# Nanobody design against TusB

The target is the sulfurtransferase complex subunit TusB from Marinobacter.

Target sequence: MTSLHTLHILNKTPGHPRSAACMEALRPGDALLLTENAVLALATSGCRGINIPVYALMPDVKARGLEQNAGEAALVSYPDMVDLTARAQHIISW

Starting nanobody, numbered sequentially along the chain: QVQLQESGGGLVQAGGSLRLSCTASGRTLNLLGMGWFRQAPGKEREFVATVRFLPDGTDYADSVKGRFTISRDNAKNTVYLQMNSLKPEDTAVYYCAAITNPEYRIAEYYKYWGQGTQVTVSS

All structures and effects on binding described here are computed predictions, not measurements.

## CDR1 and its neighbours at the interface

The first design makes the binder mutations Arg27→Asp + Asn101→Ser + Lys111→Ala. Arg27, in CDR1, forms a salt bridge with target Glu72 and a hydrogen bond to the backbone of target Ile50. In CDR3, Asn101 grazes target Met58 and Leu75, and Lys111 hydrogen-bonds to the backbone of target Gly71.

With these mutations in place, the binder is predicted to fall far short of the starting design. It has no reliable modelled placement. An aspartate could be repelled by target Glu72, but its effect cannot be separated from the other changes.

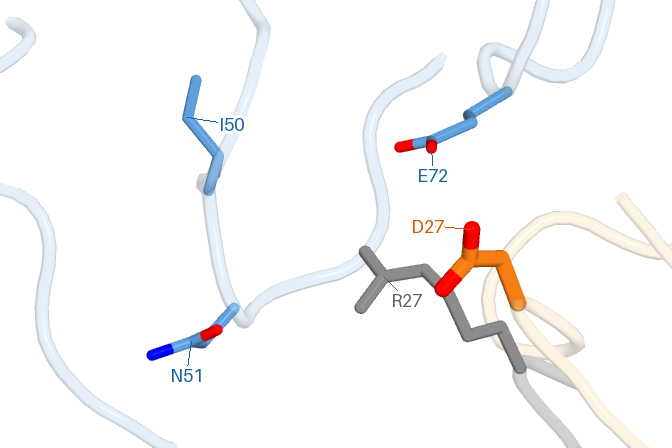
Arg27→Asp near target Ile50, Asn51 and Glu72, with the old side chain in gray, the new one in orange and target residues in blue. Each close-up shows one of several predicted models, with close polar atoms joined by dashes; the description keeps to bonds found in a majority of the models.

Leu29→Gly + Asn101→Ser + Lys111→Arg changes the same CDR3 positions along with Leu29, which rests against target Ile52. Against the target, this variant is predicted to perform far worse than the start. Its contacts are too uncertain to read. Glycine removes a hydrophobic side chain and may loosen CDR1, though Asn101→Ser, shared with the previous design, or Lys111→Arg could also be responsible.

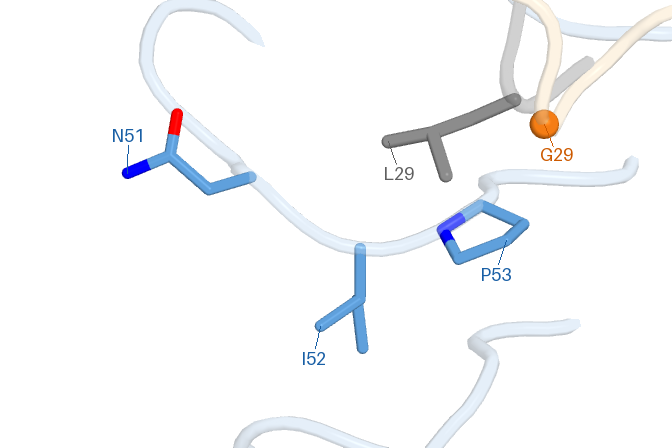
Leu29→Gly beside target Asn51, Ile52 and Pro53.

Next comes Asn30→Tyr + Leu32→Ser + Phe53→Thr. Asn30 hydrogen-bonds to the target backbone at Val54 and Glu72, Leu32 lies against target Tyr55, Ala74 and Val76, and the backbone of Phe53, in CDR2, bonds to target Arg87. The variant shows far poorer predicted binding than the start. No dependable pose emerges. Replacing a compact amide with a large ring and making a hydrophobic contact polar are both plausible causes.

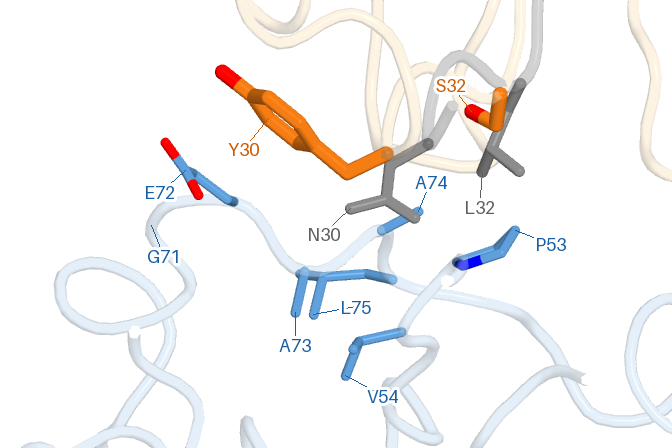
Asn30→Tyr and Leu32→Ser with target residues including Val54, Glu72 and Ala74.

Leu32→Ile alone changes the shape of the side chain that meets target Tyr55, Ala74 and Val76. With isoleucine in place, the binder is predicted to outbind the start, and it becomes the best design so far. Ile32 only brushes target Tyr55, Ala74 and Leu75, so the contacts do not explain the gain.

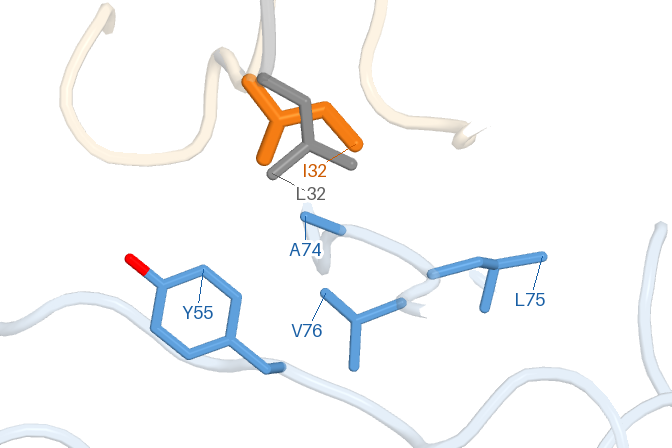
Leu32→Ile facing target Tyr55, Ala74, Leu75 and Val76.

## The salt bridges to target Arg87 and Glu72

Asp56→Asn, made with Ile32 retained, neutralizes a CDR2 residue that forms a salt bridge with target Arg87. The variant is expected to perform about on par with the best design so far, and the mutation is not kept. Asn56 makes only glancing contact with that arginine, and binder Gln1 loses its backbone hydrogen bond to target Glu72. The salt bridge seems to contribute little, as is common for ion pairs that compete with water.

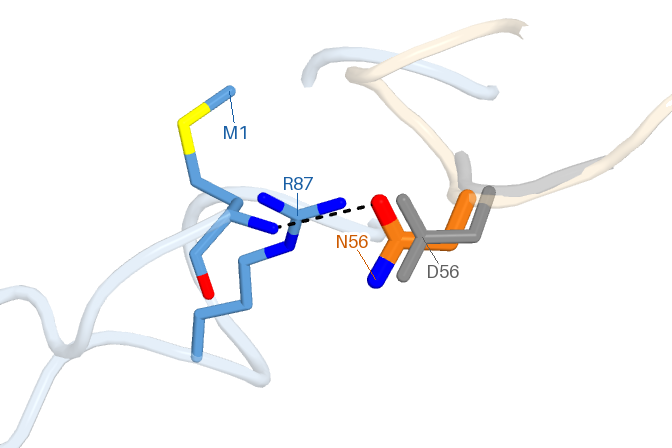
Asp56→Asn with target Met1 and Arg87.

Arg27→Lys keeps the positive charge on the residue that links target Glu72 and the backbone of target Ile50. This variant shows poorer predicted binding than the best design so far. Lys27 lies against target Glu72 and preserves the salt bridge, but the bond to target Ile50 disappears, as does the backbone bond from binder Gln1 to target Glu72. Charge alone is probably not enough: arginine's broad guanidinium group can engage several partners more readily than lysine's amine.

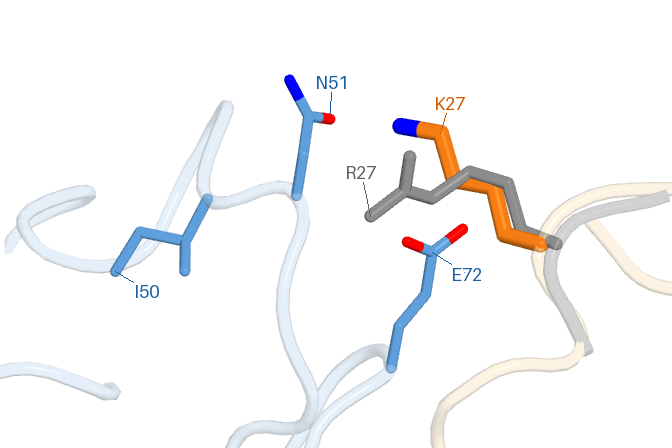
Arg27→Lys next to target Ile50, Asn51 and Glu72.

## The target's strands, adjoining loop and Asp80 helix

Thr100→Trp enlarges a CDR3 residue that sits against target Ala74 and pairs, backbone to backbone, with target Leu75. With tryptophan in place, the binder is predicted to underperform the best design so far by a wide margin. The model cannot place it with confidence. Backbone pairing holds the chains close together, which likely leaves no room for an indole ring.

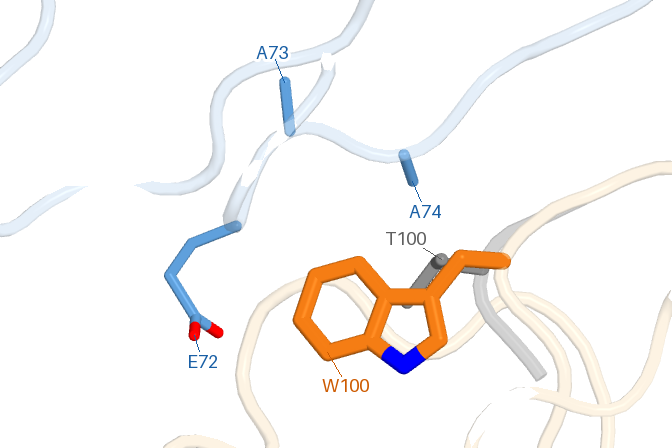
Thr100→Trp alongside target Glu72, Ala73 and Ala74.

Leu54→Phe alters the CDR2 residue that nestles against Asp80, Asp83 and Leu84 on a target helix. Against the target, the variant is computed to perform far worse than the best design so far. Its position in the complex is uncertain. Both side chains are hydrophobic, so the likely problem is fitting a larger, flat ring where a branched chain sat.

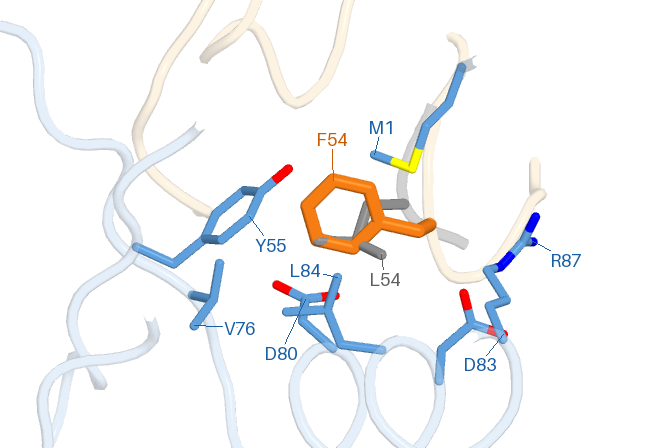
Leu54→Phe among target Tyr55, Asp80, Asp83, Leu84 and Arg87.

Asn30→Val replaces the residue that lies against target Glu72 and hydrogen-bonds to the target backbone there and at Val54. The variant shows much poorer predicted binding than the best design so far. There is no trustworthy pose to inspect. Neither valine nor the earlier tyrosine can reproduce the short amide's hydrogen bonding, which suggests that Asn30 anchors CDR1.

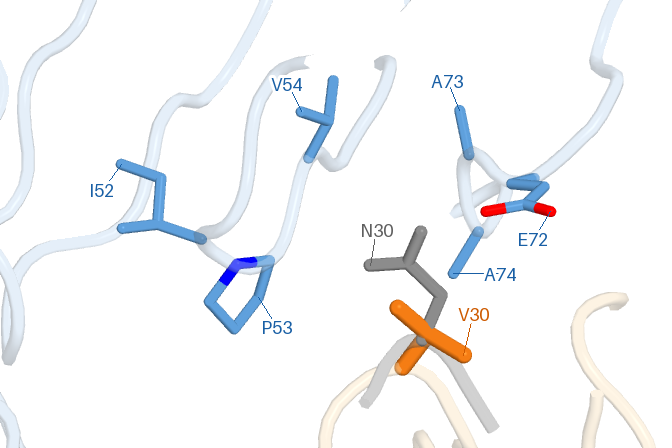
Asn30→Val near target Pro53, Val54, Glu72 and Ala73.

Leu29→Val + Leu54→Arg + Pro102→Ala changes every CDR. In the best design so far, Leu29 touches target Pro53, Leu54 meets target Asp80, Asp83 and Leu84, and Pro102 contacts target Met58, Leu75 and Ser77. With these mutations, the binder is predicted to trail that design badly. No clear binding arrangement results. Arginine may suit the helix's acidic residues less than its charge suggests, given the hydrophobic target Leu84 beside them, but no mutation is isolated here.

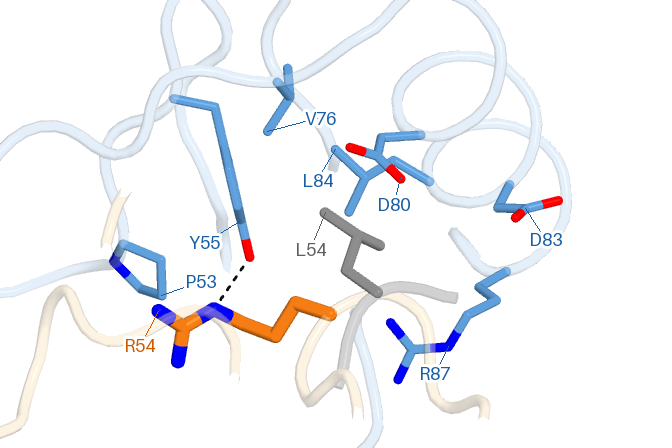
Leu54→Arg with target Tyr55, Asp80, Asp83, Leu84 and Arg87.

Leu29→Phe puts an aromatic ring at the position touching target Pro53. The variant is predicted to perform better than the best design so far, and Phe29 is carried forward with Ile32. The ring spreads across target Asn51, Ile52 and Pro53, while binder Arg27 gains packing against target Glu72. Broader coverage of this target loop is the likely benefit, consistent with the poor results of the combinations containing glycine or valine here.

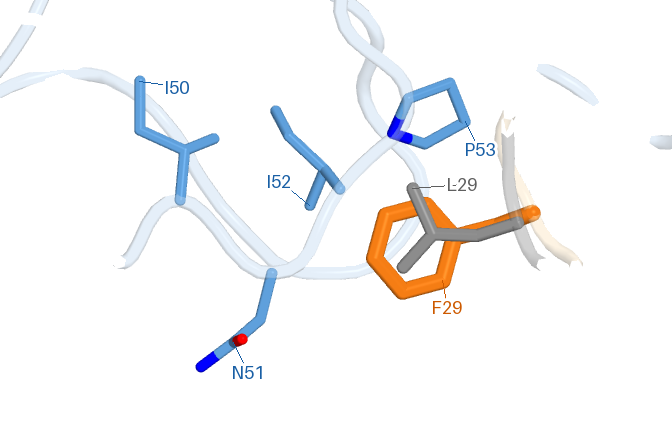
Leu29→Phe beside target Ile50, Asn51, Ile52 and Pro53.

## CDR3 and CDR2, around target Met58 and Asp80

Pro55→Ala + Asn101→Tyr + Pro102→Ala replaces a proline in each of these loops and adds a ring. Pro55 leans on target Asp83, Asn101 only skims target Met58 and Leu75, and Pro102 rests against that same pair. The variant shows better predicted binding and becomes the best design so far, with all three mutations kept.

Tyr101 lies against target Met58, Glu67 and Leu75 and hydrogen-bonds to the glutamate. Ala102 touches target Met58 and Val76 and pairs with the backbone of target Leu75. Ala55 meets target Pro79, and its backbone bonds to target Asp80. Elsewhere, binder Ile32 gains packing against target Val76, while binder Arg27 and Leu54 lose theirs against target Glu72 and Asp83, respectively. Tyrosine's reach may help, as may the backbone NH that alanine has and proline lacks, but the gain belongs to the set.

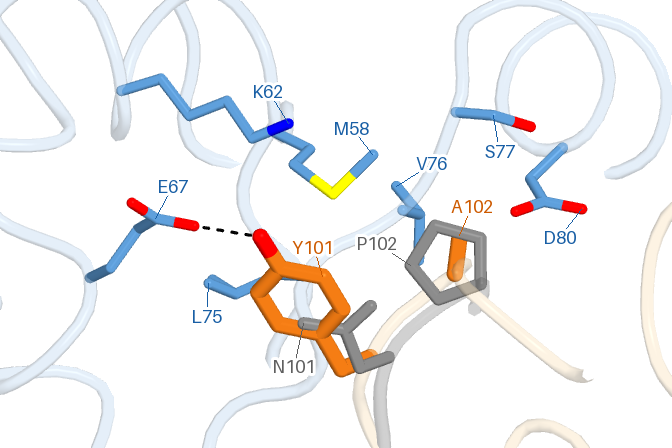
Asn101→Tyr and Pro102→Ala with target residues including Met58, Glu67, Leu75 and Val76.

Tyr101→Gln exchanges the ring contacting target Met58, Glu67 and Leu75 for a flexible amide. With glutamine in place, the binder is predicted to underperform the best design so far. Gln101 still meets target Met58 and Leu75 but no longer engages target Glu67. Binder Arg27 loses its hydrogen bonds to target Ile50 and Asn51, and binder Phe29 loses its packing against the latter.

New contacts form between binder Glu103 and target Met58 and Lys62, and between binder Tyr104 and target Asp80, but apparently do not compensate. Tyr101 thus seems to contribute in its own right, perhaps by reaching target Glu67.

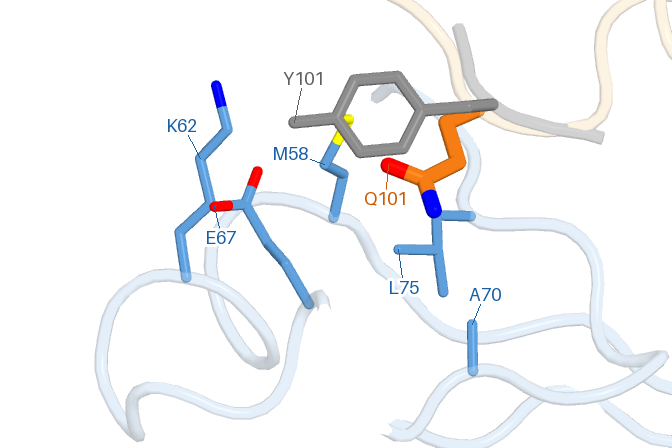
Tyr101→Gln near target Met58, Lys62, Glu67 and Leu75.

Asp56→Met changes a residue that by now has no consistent contact with the target. The variant is expected to perform about as well as the best design so far, and Asp56 stays. Met56 finds no stable partner either, although binder Gln1 gains packing and a hydrogen bond with target Glu72. Together with the asparagine result, this suggests that position 56 matters little to the interface.

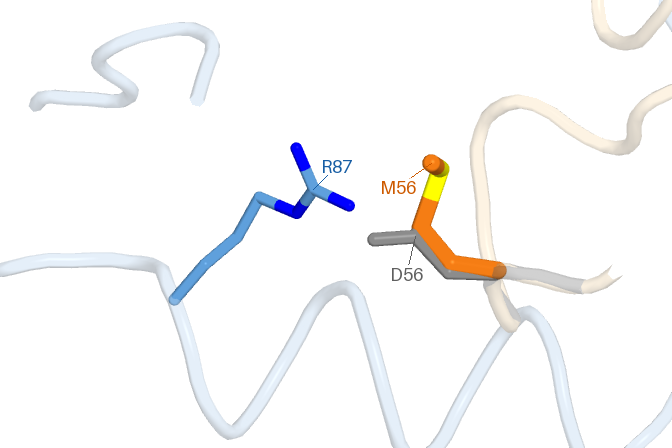
Asp56→Met with target Arg87.

Leu54→His + Ala55→Lys + Tyr104→Arg alters residues surrounding target Asp80. Leu54 now sits against target Tyr55, Asp80 and Leu84, with a backbone bond to target Arg87. Ala55 engages target Pro79 and Asp80, and Tyr104 just reaches that aspartate. The variant shows far poorer predicted binding than the best design so far.

His54 contacts target Tyr55, Leu84 and Arg87, hydrogen-bonding to the tyrosine and arginine, and Lys55 shifts onto target Asp83. Salt bridges join binder Arg104 to target Asp80 and binder Arg52 to target Asp83. These polar contacts may not repay the cost of shedding water and losing the fit of binder Leu54 and Ala55, though each mutation's share is unknown.

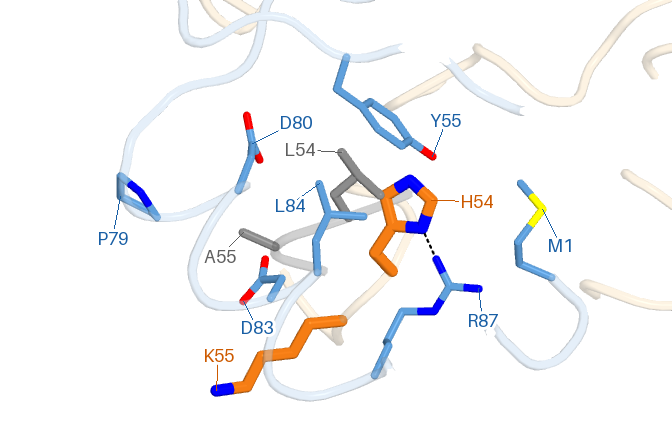
Leu54→His and Ala55→Lys among target Tyr55, Pro79, Asp80, Asp83, Leu84 and Arg87.

Arg27→Ser + Leu54→Asn + Tyr101→Trp spans the interface. Arg27 bonds to target Ile50, Asn51 and Glu72, Leu54 engages target Tyr55, Asp80, Leu84 and Arg87, and Tyr101 covers target Met58, Glu67 and Leu75. With these mutations in place, the binder is predicted to fall far behind the best design so far. Its placement is unresolved. Serine's short reach, asparagine's polarity and tryptophan's bulk could each contribute.

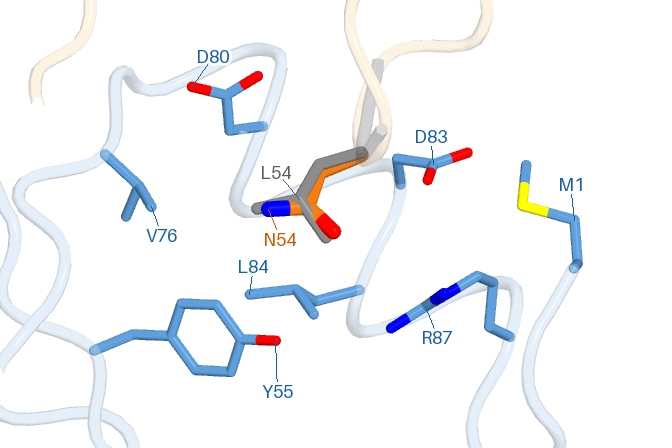
Leu54→Asn near target Tyr55, Val76, Asp80, Leu84 and Arg87.

## The whole interface

The best design overall carries Leu29→Phe + Leu32→Ile + Pro55→Ala + Asn101→Tyr + Pro102→Ala. Its predicted binding is far better than that of the start, and its interface is modelled with confidence.

Final sequence: QVQLQESGGGLVQAGGSLRLSCTASGRTFNLIGMGWFRQAPGKEREFVATVRFLADGTDYADSVKGRFTISRDNAKNTVYLQMNSLKPEDTAVYYCAAITYAEYRIAEYYKYWGQGTQVTVSS

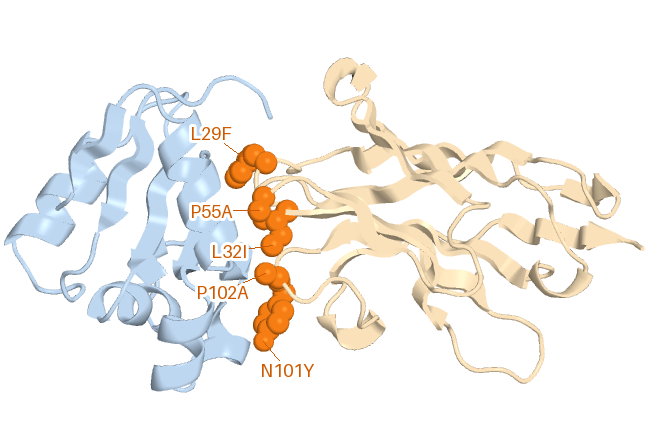
The final complex, with the target in pale blue, the binder in pale orange and side chains that differ from the start as orange spheres.

In the binder's CDR1, the predictions favor arginine at 27 to link target Glu72 with the Ile50 loop, phenylalanine at 29 to cover that loop, and asparagine at 30 to bond to the target backbone. They prefer isoleucine to leucine at 32, for reasons that remain unclear.

In CDR3, they favor compact Thr100 and Ala102 pairing with the backbone of target Leu75, and Tyr101 between them reaching target Met58 and Glu67. In CDR2, they favor aliphatic Leu54 against the target helix with a small Ala55 beside it, while position 56 tolerates both substitutions tried. The alanines at 55 and 102 are supported only as part of a combination, and binder Lys111, which bonds to target Gly71, is never varied alone.

The predictions argue against lysine at binder position 27, valine at 30, phenylalanine at 54, tryptophan at 100 and glutamine at 101. Every combination with a polar residue at 54 also fares poorly, even one that adds salt bridges. Overall, they favor well-fitted packing and hydrogen bonds to TusB's backbone over extra charge pairs.